Scientist: The target is citrate lyase acyl carrier protein from Bacillota: MNRPIKTGSAGTLESNDCLVTIEVNSDDSVIIHLESVVKARFGKQIELTIKETCEQLNLVGAIVSVNDKGALDFTIKARVETAVKRSL

The starting nanobody, numbered sequentially, is: EVQLVESGGGLVQPGGSLRLSCAASGFTVSNYIVAWFRQAPGKEREGVSGIYSARGNTYYADSVKGRFTISSDNAKNTVYLQMNSLRPEDTAVYYCARRDGYPDDELDPSFYNYWGKGTLVTVSS

Here is the predicted structure of the unmutated complex.
């Protein structure tokens, strides 16, 4: 189980990237907040990618904020992973 | 180095079929949006079809829907365009291209950063 003890972040708000911020949550839940330039068409798929990545990392007790500027799925996964590592 | 090498072009009669191949190196095709564009003499380059294998998405220009099929073989790192029911207006140089991100318009050539040299398709009697 990986529980954040501090805020961690990764990525940028530049085109084709995303900014991921991991904050401590007071309970065990993982809350995902998504903004994306392609949210209307692909928001559900992007949220699933984020959720699956968090599950693979055994993340608990986190608020995951993603601001996506058109990143491909492998980039989103990499940013989430790095932000989680920086939060521990 | 990113490279895209098209093949399979040639001369075919109206109503015929061709399959174009785009062999990619320097990146994994399934992680990116890869698309086919075409340019006829005196015309602007236009989008034909695209694929994003990571999400299982395919895209087609209205003029080719029902006639062209895009696919990928991830083991060969290759994208294919199956072109059926070919018409004289399909005559063009066909280009394979890759983009780095996912904006709203998947078939706008201005969003593509890496291009092959093209393969000529001629549909004529």
């Amino acid at each position: 189980m990986n529980r954040p003890i501090k805020t961690g972040s990764a990525g940028t708000l530049e085109s084709n990237d995303c900014l991921v911020t991991i904050e401590v949550n007071s309970d065990d839940s993982v809350i995902i907040h998504l903004e994306s330039v392609v949210k209307a068409r692909f928001g559900k798929q992007i949220e699933l990618t984020i959720k699956e990545t968090c599950e693979q990392l055994n993340l608990v007790g986190a608020i995951v904020s993603v601001n996506d500027k058109g990143a491909l799925d492998f980039t989103i996964k990499a940013r989430v992973e790095t932000a989680v590592k920086r939060s521990l | 180095e990113v490279q895209l090498v098209e093949s399979g072009g040639g001369l075919v009669q109206p109503g015929g079929s061709l399959r174009l191949s785009c062999a990619a190196s320097g990146f994994t095709v399934s992680n990116y949006i890869v698309a086919w564009f075409r340019q006829a003499p005196g015309k602007e380059r236009e989008g034909v079809s695209g694929i994003y294998s990571a999400r299982g998405n395919t895209y087609y220009a209205d003029s080719v829907k029902g006639r062209f099929t895009i696919s990928s073989d991830n083991a060969k790192n290759t994208v294919y365009l199956q072109m059926n029911s070919l018409r004289p207006e399909d005559t063009a140089v066909y280009y394979c291209a890759r983009r780095d991100g996912y904006p709203d318009d998947e078939l706008d050539p201005s969003f593509y950063n890496y291009w092959g040299k093209g393969t000529l398709v001629t549909v004529s009697s």

Colleague: Every structure and binding effect here is computed, not measured.

Scientist: The first design has glutamate in place of Tyr52 in CDR2 and proline in place of Asp104 in CDR3. Tyr52 rests on target Leu72 and hydrogen-bonds to target Asp73, while Asp104's backbone bonds to target Arg41. Is predicted binding diminished?

Colleague: Yes, greatly, and no reliable bound structure emerges. Glutamate might repel Asp73, and proline might distort the loop, but their effects can't be separated. We keep the starting design.

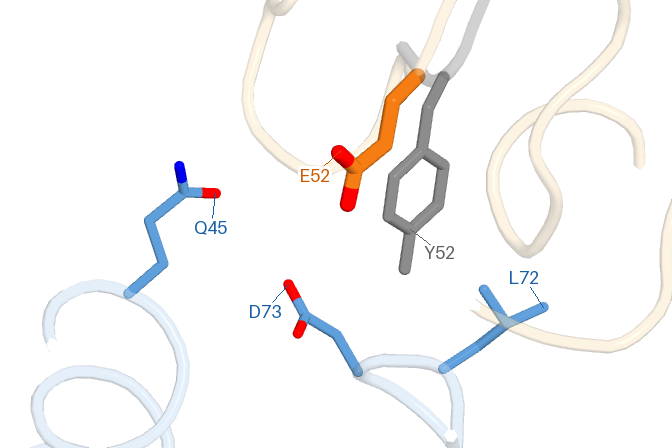
Glutamate in place of Tyr52 near target Leu72 and Asp73, with the old side chain gray, the new one orange and target residues blue. Throughout, dashed lines are the polar contacts of just the one model drawn; the text follows the consensus of the predictions, so the two can differ.

Scientist: The binder's Tyr102, in CDR3, lies against target Phe42 and Leu72, its backbone bonded to that of target Gly70. True or false: arginine in its place would boost affinity.

Colleague: True, predicted affinity goes up, and this becomes the working design. Arginine keeps those contacts, adding a hydrogen bond to target Ala71's backbone and a salt bridge with Asp73. Its long stem probably supplies packing while its charged tip reaches polar partners. The binder's Arg55 also gains hydrogen bonds to target Gln45 and Thr49.

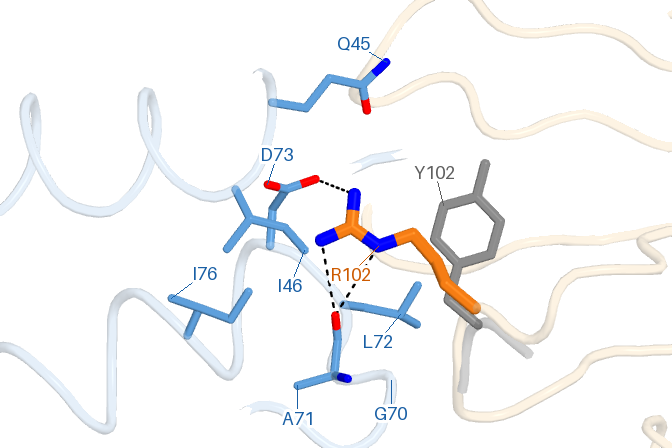
Arginine in place of Tyr102, with target Gly70, Ala71, Leu72 and Asp73.

Scientist: Tell me whether tryptophan in place of Glu106, the CDR3 residue salt-bridged to target Arg41, improves affinity.

Colleague: No, predicted affinity is steady, so it isn't kept. The ring settles on target Phe42, perhaps making up for the lost salt bridge.

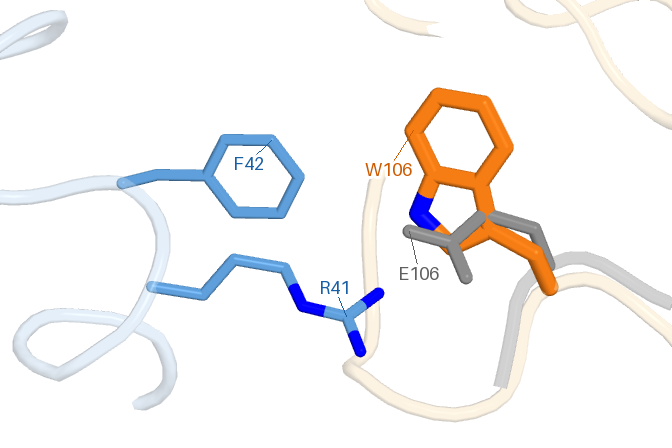
Tryptophan in place of Glu106, with target Arg41 and Phe42.

Scientist: Is binding diminished with isoleucine in place of Arg102, which links to target Ala71 and Asp73?

Colleague: Yes, the predicted loss is large. Isoleucine still meets Phe42 and Gly70 but cannot make arginine's polar links, which likely explains the drop. The binder's Arg55 also loses its bonds to Gln45 and Thr49. Arginine stays.

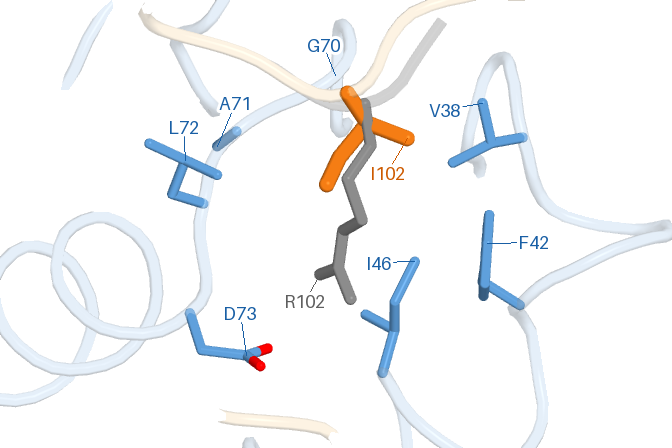
Isoleucine in place of Arg102, with target Phe42, Gly70, Ala71 and Asp73.

Scientist: In CDR3, Gly101 grazes target Asn16, Gly70 and Leu72, and Asp104's backbone bonds to Arg41. True or false: proline in place of Gly101, with leucine in place of Asp104, would boost affinity.

Colleague: False; predicted affinity falls sharply, and the model cannot place the binder with confidence. Proline may forbid a backbone shape that glycine allows, though leucine could also be responsible. Neither is kept.

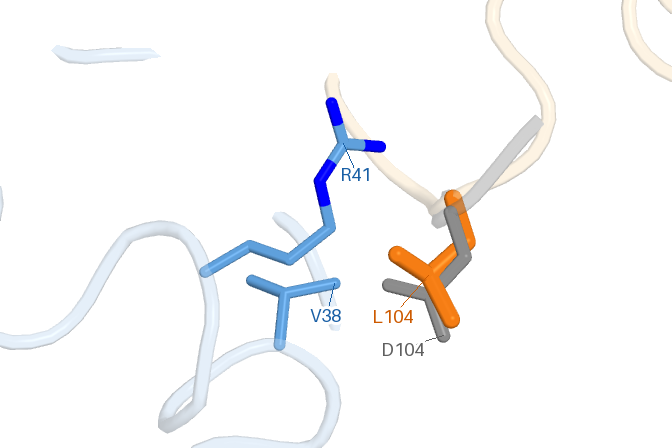
Leucine in place of Asp104, laid onto the earlier design's pose, with target Val38 and Arg41.

Scientist: Tyr32 in CDR1 sits against target Leu72 and Phe74. Does glutamine in its place improve affinity?

Colleague: No, predicted affinity drops steeply, so tyrosine stays. Glutamine only brushes Leu72 and leaves Phe74. This hydrophobic patch seems to need a ring's broad surface.

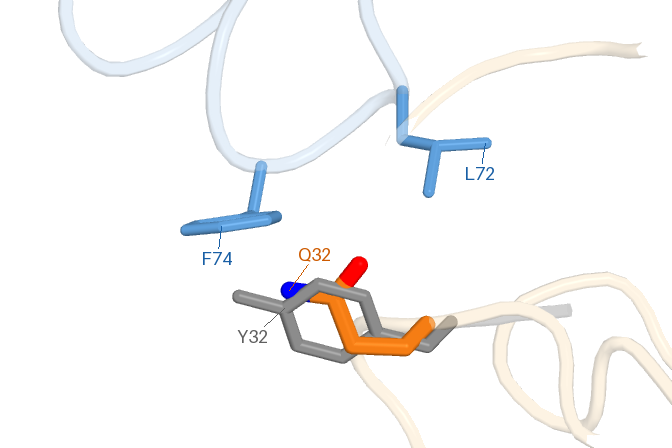
Glutamine in place of Tyr32, with target Leu72 and Phe74.

Scientist: Pro103 in CDR3 makes only glancing contact with target Val38. Is binding diminished with alanine in its place?

Colleague: No; it is predicted to be enhanced, and alanine joins the working design. It merely skims target Val38 and Phe42, but the binder's Tyr52 and Arg55 now press against Asp73. Removing proline's constraint may let the loops seat better.

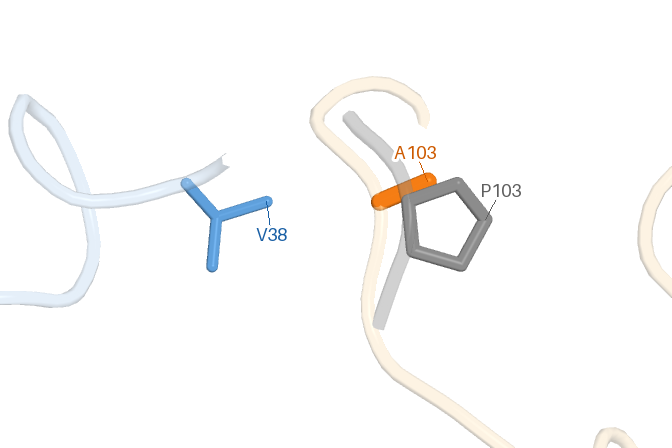
Alanine in place of Pro103, with target Val38.

Scientist: True or false: aspartate in place of Tyr32, the ring on target Leu72 and Phe74, would boost affinity.

Colleague: False; predicted affinity goes far down, and we discard it. Like glutamine, aspartate scarcely reaches Leu72, again suggesting that a smaller polar side chain cannot cover this patch.

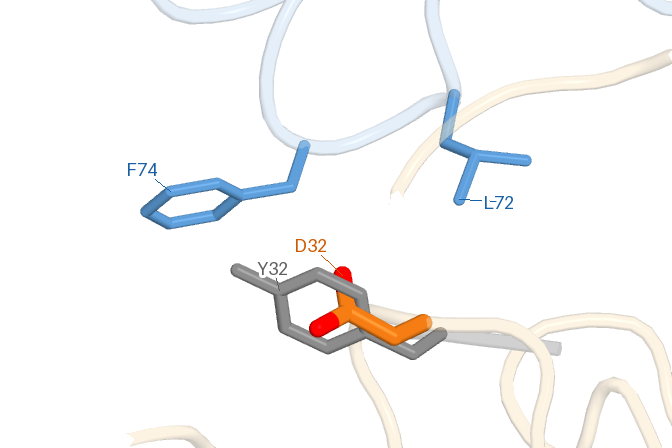
Aspartate in place of Tyr32, with target Leu72 and Phe74.

Scientist: Tell me whether affinity improves with valine in place of Tyr52, which contacts target Leu72 and bonds to Asp73's backbone and side chain.

Colleague: No, predicted affinity drops. Valine makes no lasting contact with the target, presumably because it is short and lacks a hydroxyl. Tyrosine remains.

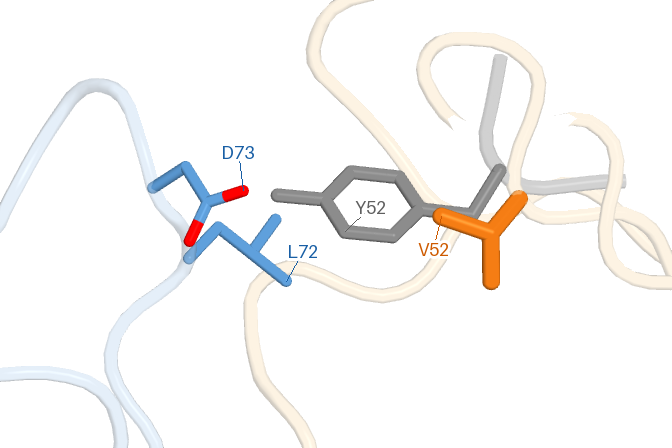
Valine in place of Tyr52, with target Leu72 and Asp73.

Scientist: With Ala103 present, Arg102 lies on target Phe42 and Ile46 and still bonds to Gly70, Ala71 and Asp73. Is binding diminished with isoleucine in its place now?

Colleague: Yes, it is predicted to weaken, though less severely than before. Isoleucine nestles against target Val38, Phe42 and Leu72, yet that packing apparently cannot replace the links to Ala71 and Asp73. We keep arginine.

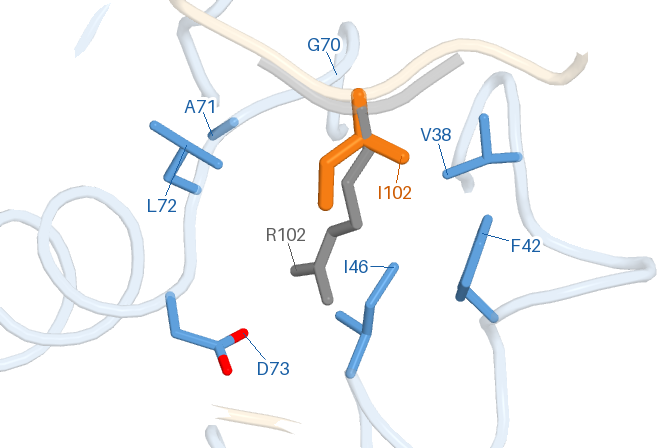
Isoleucine in place of Arg102, with target Val38, Phe42, Leu72 and Asp73.

Scientist: True or false: threonine in place of that same Arg102 would boost affinity.

Colleague: False; predicted affinity plunges, so arginine stays. Threonine touches Phe42 and adds a hydrogen bond to Gly70's backbone, but loses Ala71 and Asp73. The binder's Tyr52 also loses its bond to Asp73's side chain. Polarity without reach and positive charge seems insufficient.

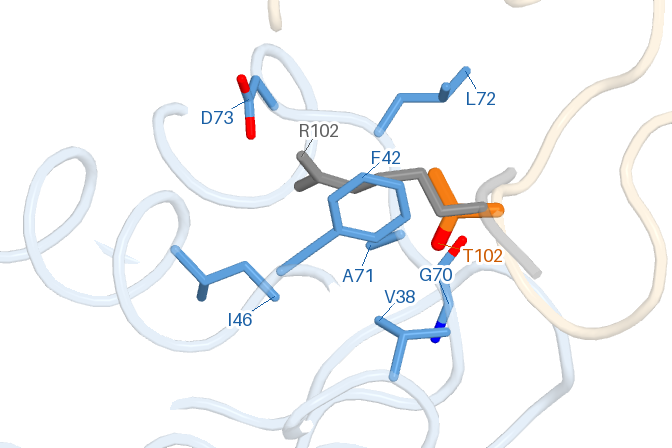
Threonine in place of Arg102, with target Phe42, Gly70 and Asp73.

Scientist: Asn57 in CDR2 just brushes target Gln45, as Ala103 does Val38 and Phe42. Does arginine in place of Asn57, with proline in place of Ala103, improve affinity?

Colleague: No, predicted affinity drops, and neither is kept. Both contacts stay faint, while the binder's Tyr52 and Arg55 lose the packing on Asp73 that came with alanine. That fits the earlier comparison at 103, though arginine's share is unknown.

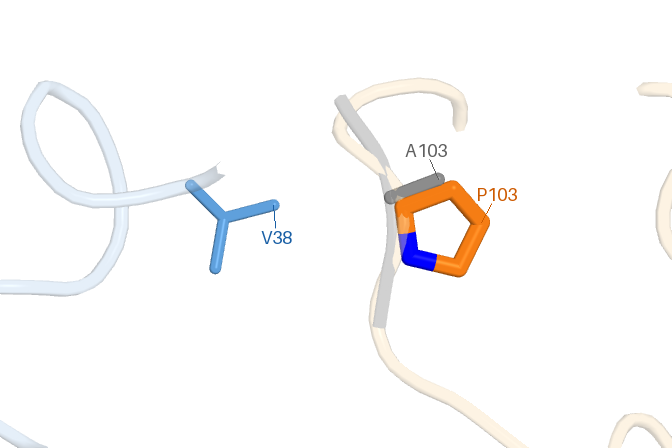
Proline in place of Ala103, with target Val38.

Scientist: Asp104 now leans on target Arg41 as well as bonding to it through the backbone. Is binding diminished with glutamate in its place?

Colleague: No, predicted binding is about the same. The packing goes, but the backbone bond and negative charge remain, so side-chain length may matter little. We retain aspartate.

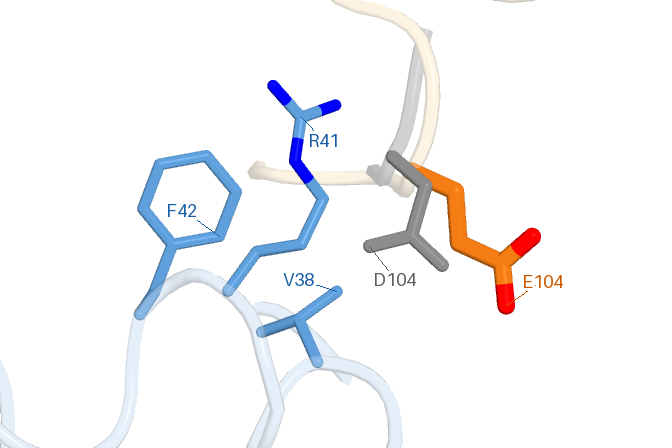
Glutamate in place of Asp104, with target Val38, Arg41 and Phe42.

Scientist: Asp100 in CDR3 rests on target Asn16, and Ala103 skims Val38 and Phe42. True or false: threonine in place of Asp100, with valine in place of Ala103, would boost affinity.

Colleague: False; predicted affinity goes down, and both are dropped. Threonine still meets Asn16 and valine makes only light contact, but the binder loses packing on target Asp73 and Ile46. Either substitution could be shifting the loop.

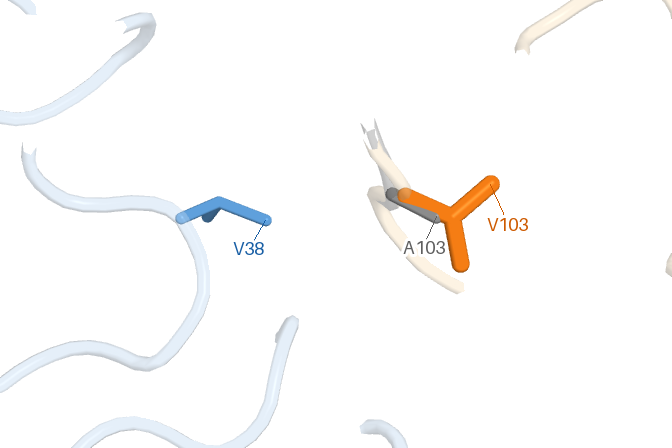
Valine in place of Ala103, with target Val38.

Scientist: Asn57 grazes target Gln45, and Glu106 pairs with target Arg41. Tell me whether leucine in place of Asn57, with tryptophan in place of Glu106, improves affinity.

Colleague: Yes, predicted affinity improves, and both enter the working design. Leucine reaches target Phe42, and tryptophan lies against Arg41 and Phe42. Covering Phe42 from two loops plausibly outweighs losing the salt bridge and Asp104's backbone bond. Tryptophan alone made little difference in an earlier design, but leucine is untested alone, so neither gets sole credit.

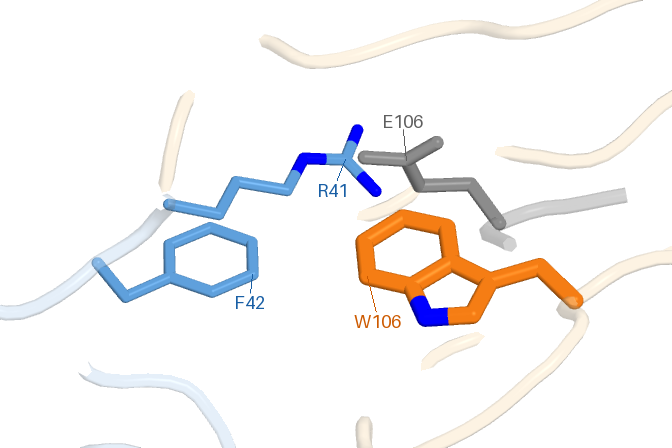
Tryptophan in place of Glu106, with target Arg41 and Phe42.

Scientist: Asp100 touches target Asn16, and Arg102 now contacts target Val38, Phe42, Ile46 and Leu72 alongside its polar bonds. Is binding diminished with methionine in place of Asp100 and tryptophan in place of Arg102?

Colleague: Yes, predicted binding is far weaker, with no dependable model of the complex. Tryptophan cannot form the salt bridge and may be too bulky, but methionine could contribute too. We keep neither.

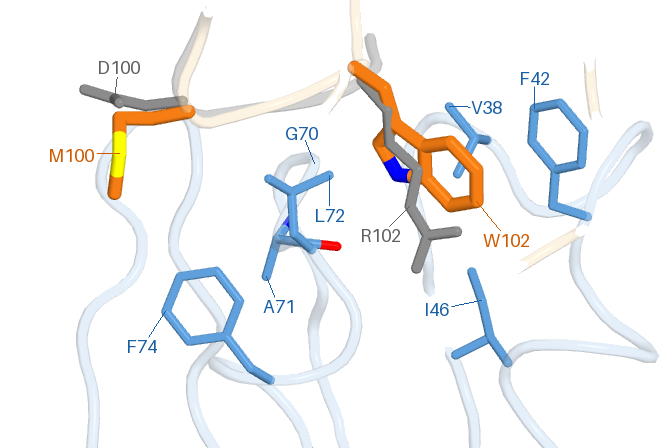
Methionine in place of Asp100 and tryptophan in place of Arg102, with target Phe42, Ile46 and Leu72.

Scientist: True or false: asparagine in place of Asp100, still beside target Asn16, would boost affinity.

Colleague: False; predicted affinity falls a long way, so aspartate stays. Asparagine keeps the Asn16 contact, so that doesn't explain it. The binder's Leu57, Arg102 and Trp106 all lose some packing, suggesting that the negative charge may help hold CDR3 in shape.

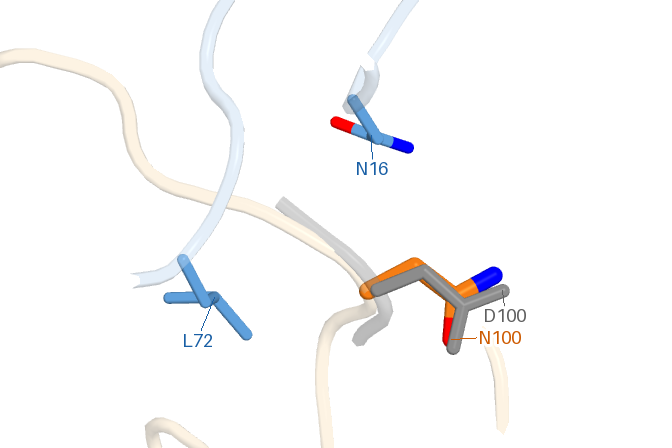
Asparagine in place of Asp100, with target Asn16 and Leu72.

Scientist: Ile33 in CDR1 sits on target Leu72. Does phenylalanine in its place improve affinity?

Colleague: No, predicted affinity drops sharply. The ring reaches both Leu72 and Phe42, but the binder's Leu57 loses Phe42, and Arg55 leaves Gln45 while gaining a salt bridge with target Glu52. The extra bulk probably displaces CDR2. Isoleucine remains.

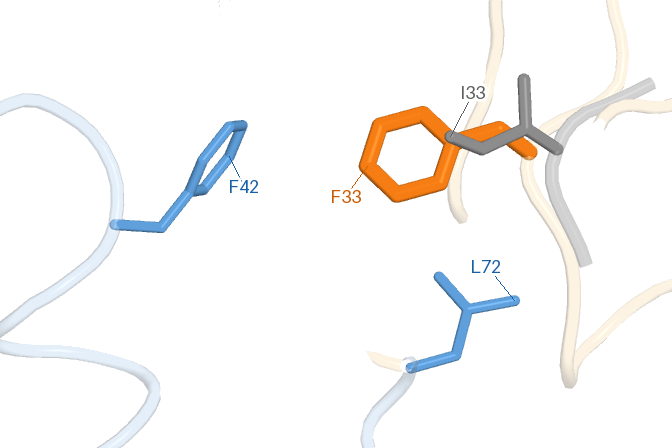
Phenylalanine in place of Ile33, with target Phe42 and Leu72.

Scientist: Is binding diminished with tryptophan in place of Leu57, which rests on target Phe42?

Colleague: No, it is predicted to stay about level. Tryptophan covers Phe42 and Gln45, but the binder's Arg55 loses its bond to Gln45, and Trp106 slips off Arg41. Gains and losses seem to cancel, so we keep leucine.

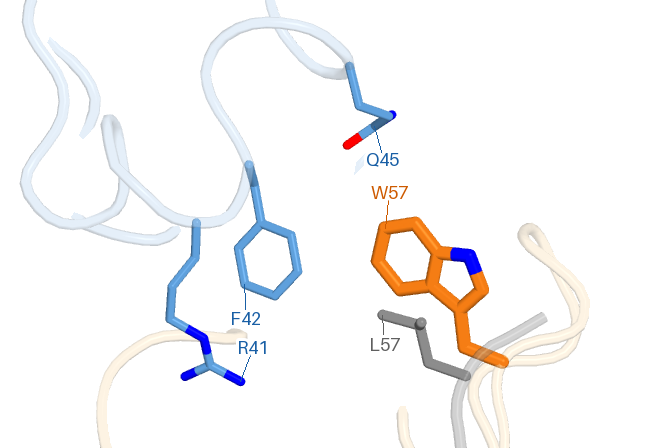
Tryptophan in place of Leu57, with target Arg41, Phe42 and Gln45.

Scientist: Which design is best overall?

Colleague: The one carrying Leu57, Arg102, Ala103 and Trp106. It is predicted to bind far better than the start, with a confidently modelled interface: EVQLVESGGGLVQPGGSLRLSCAASGFTVSNYIVAWFRQAPGKEREGVSGIYSARGLTYYADSVKGRFTISSDNAKNTVYLQMNSLRPEDTAVYYCARRDGRADDWLDPSFYNYWGKGTLVTVSS

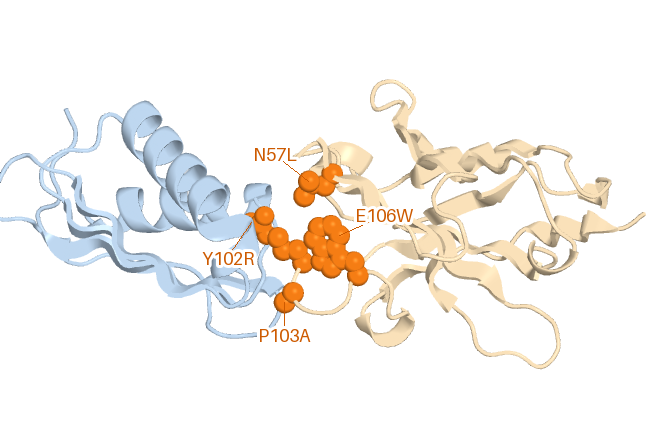
The final complex, with the target pale blue, the binder pale orange and side chains that differ from the start as orange spheres.

Scientist: What does this target want from a binder?

Colleague: The predictions favor hydrophobic cover for target Phe42, Leu72 and Phe74, combined with polar partners for target Asp73. On the binder, arginine at 102 supplies both packing and a salt bridge. Tyr52 and Arg55 also engage Asp73, although Arg55 was never varied. Position 32 favors tyrosine's ring, 33 isoleucine over a bulkier ring, 100 a negatively charged aspartate, and 103 alanine over proline. Hydrophobic residues at 57 and 106 together cover Phe42, with leucine or tryptophan serving at 57, while 104 accepts either acidic residue.

The predictions argue against short or uncharged replacements at 102, smaller polar residues at 32, removing the ring and hydroxyl at 52, and neutralizing 100. Proline at 101 or 104 is suspect, though each appears only alongside another substitution. Finally, they favor added bulk only where neighboring residues can keep their own hold on the target.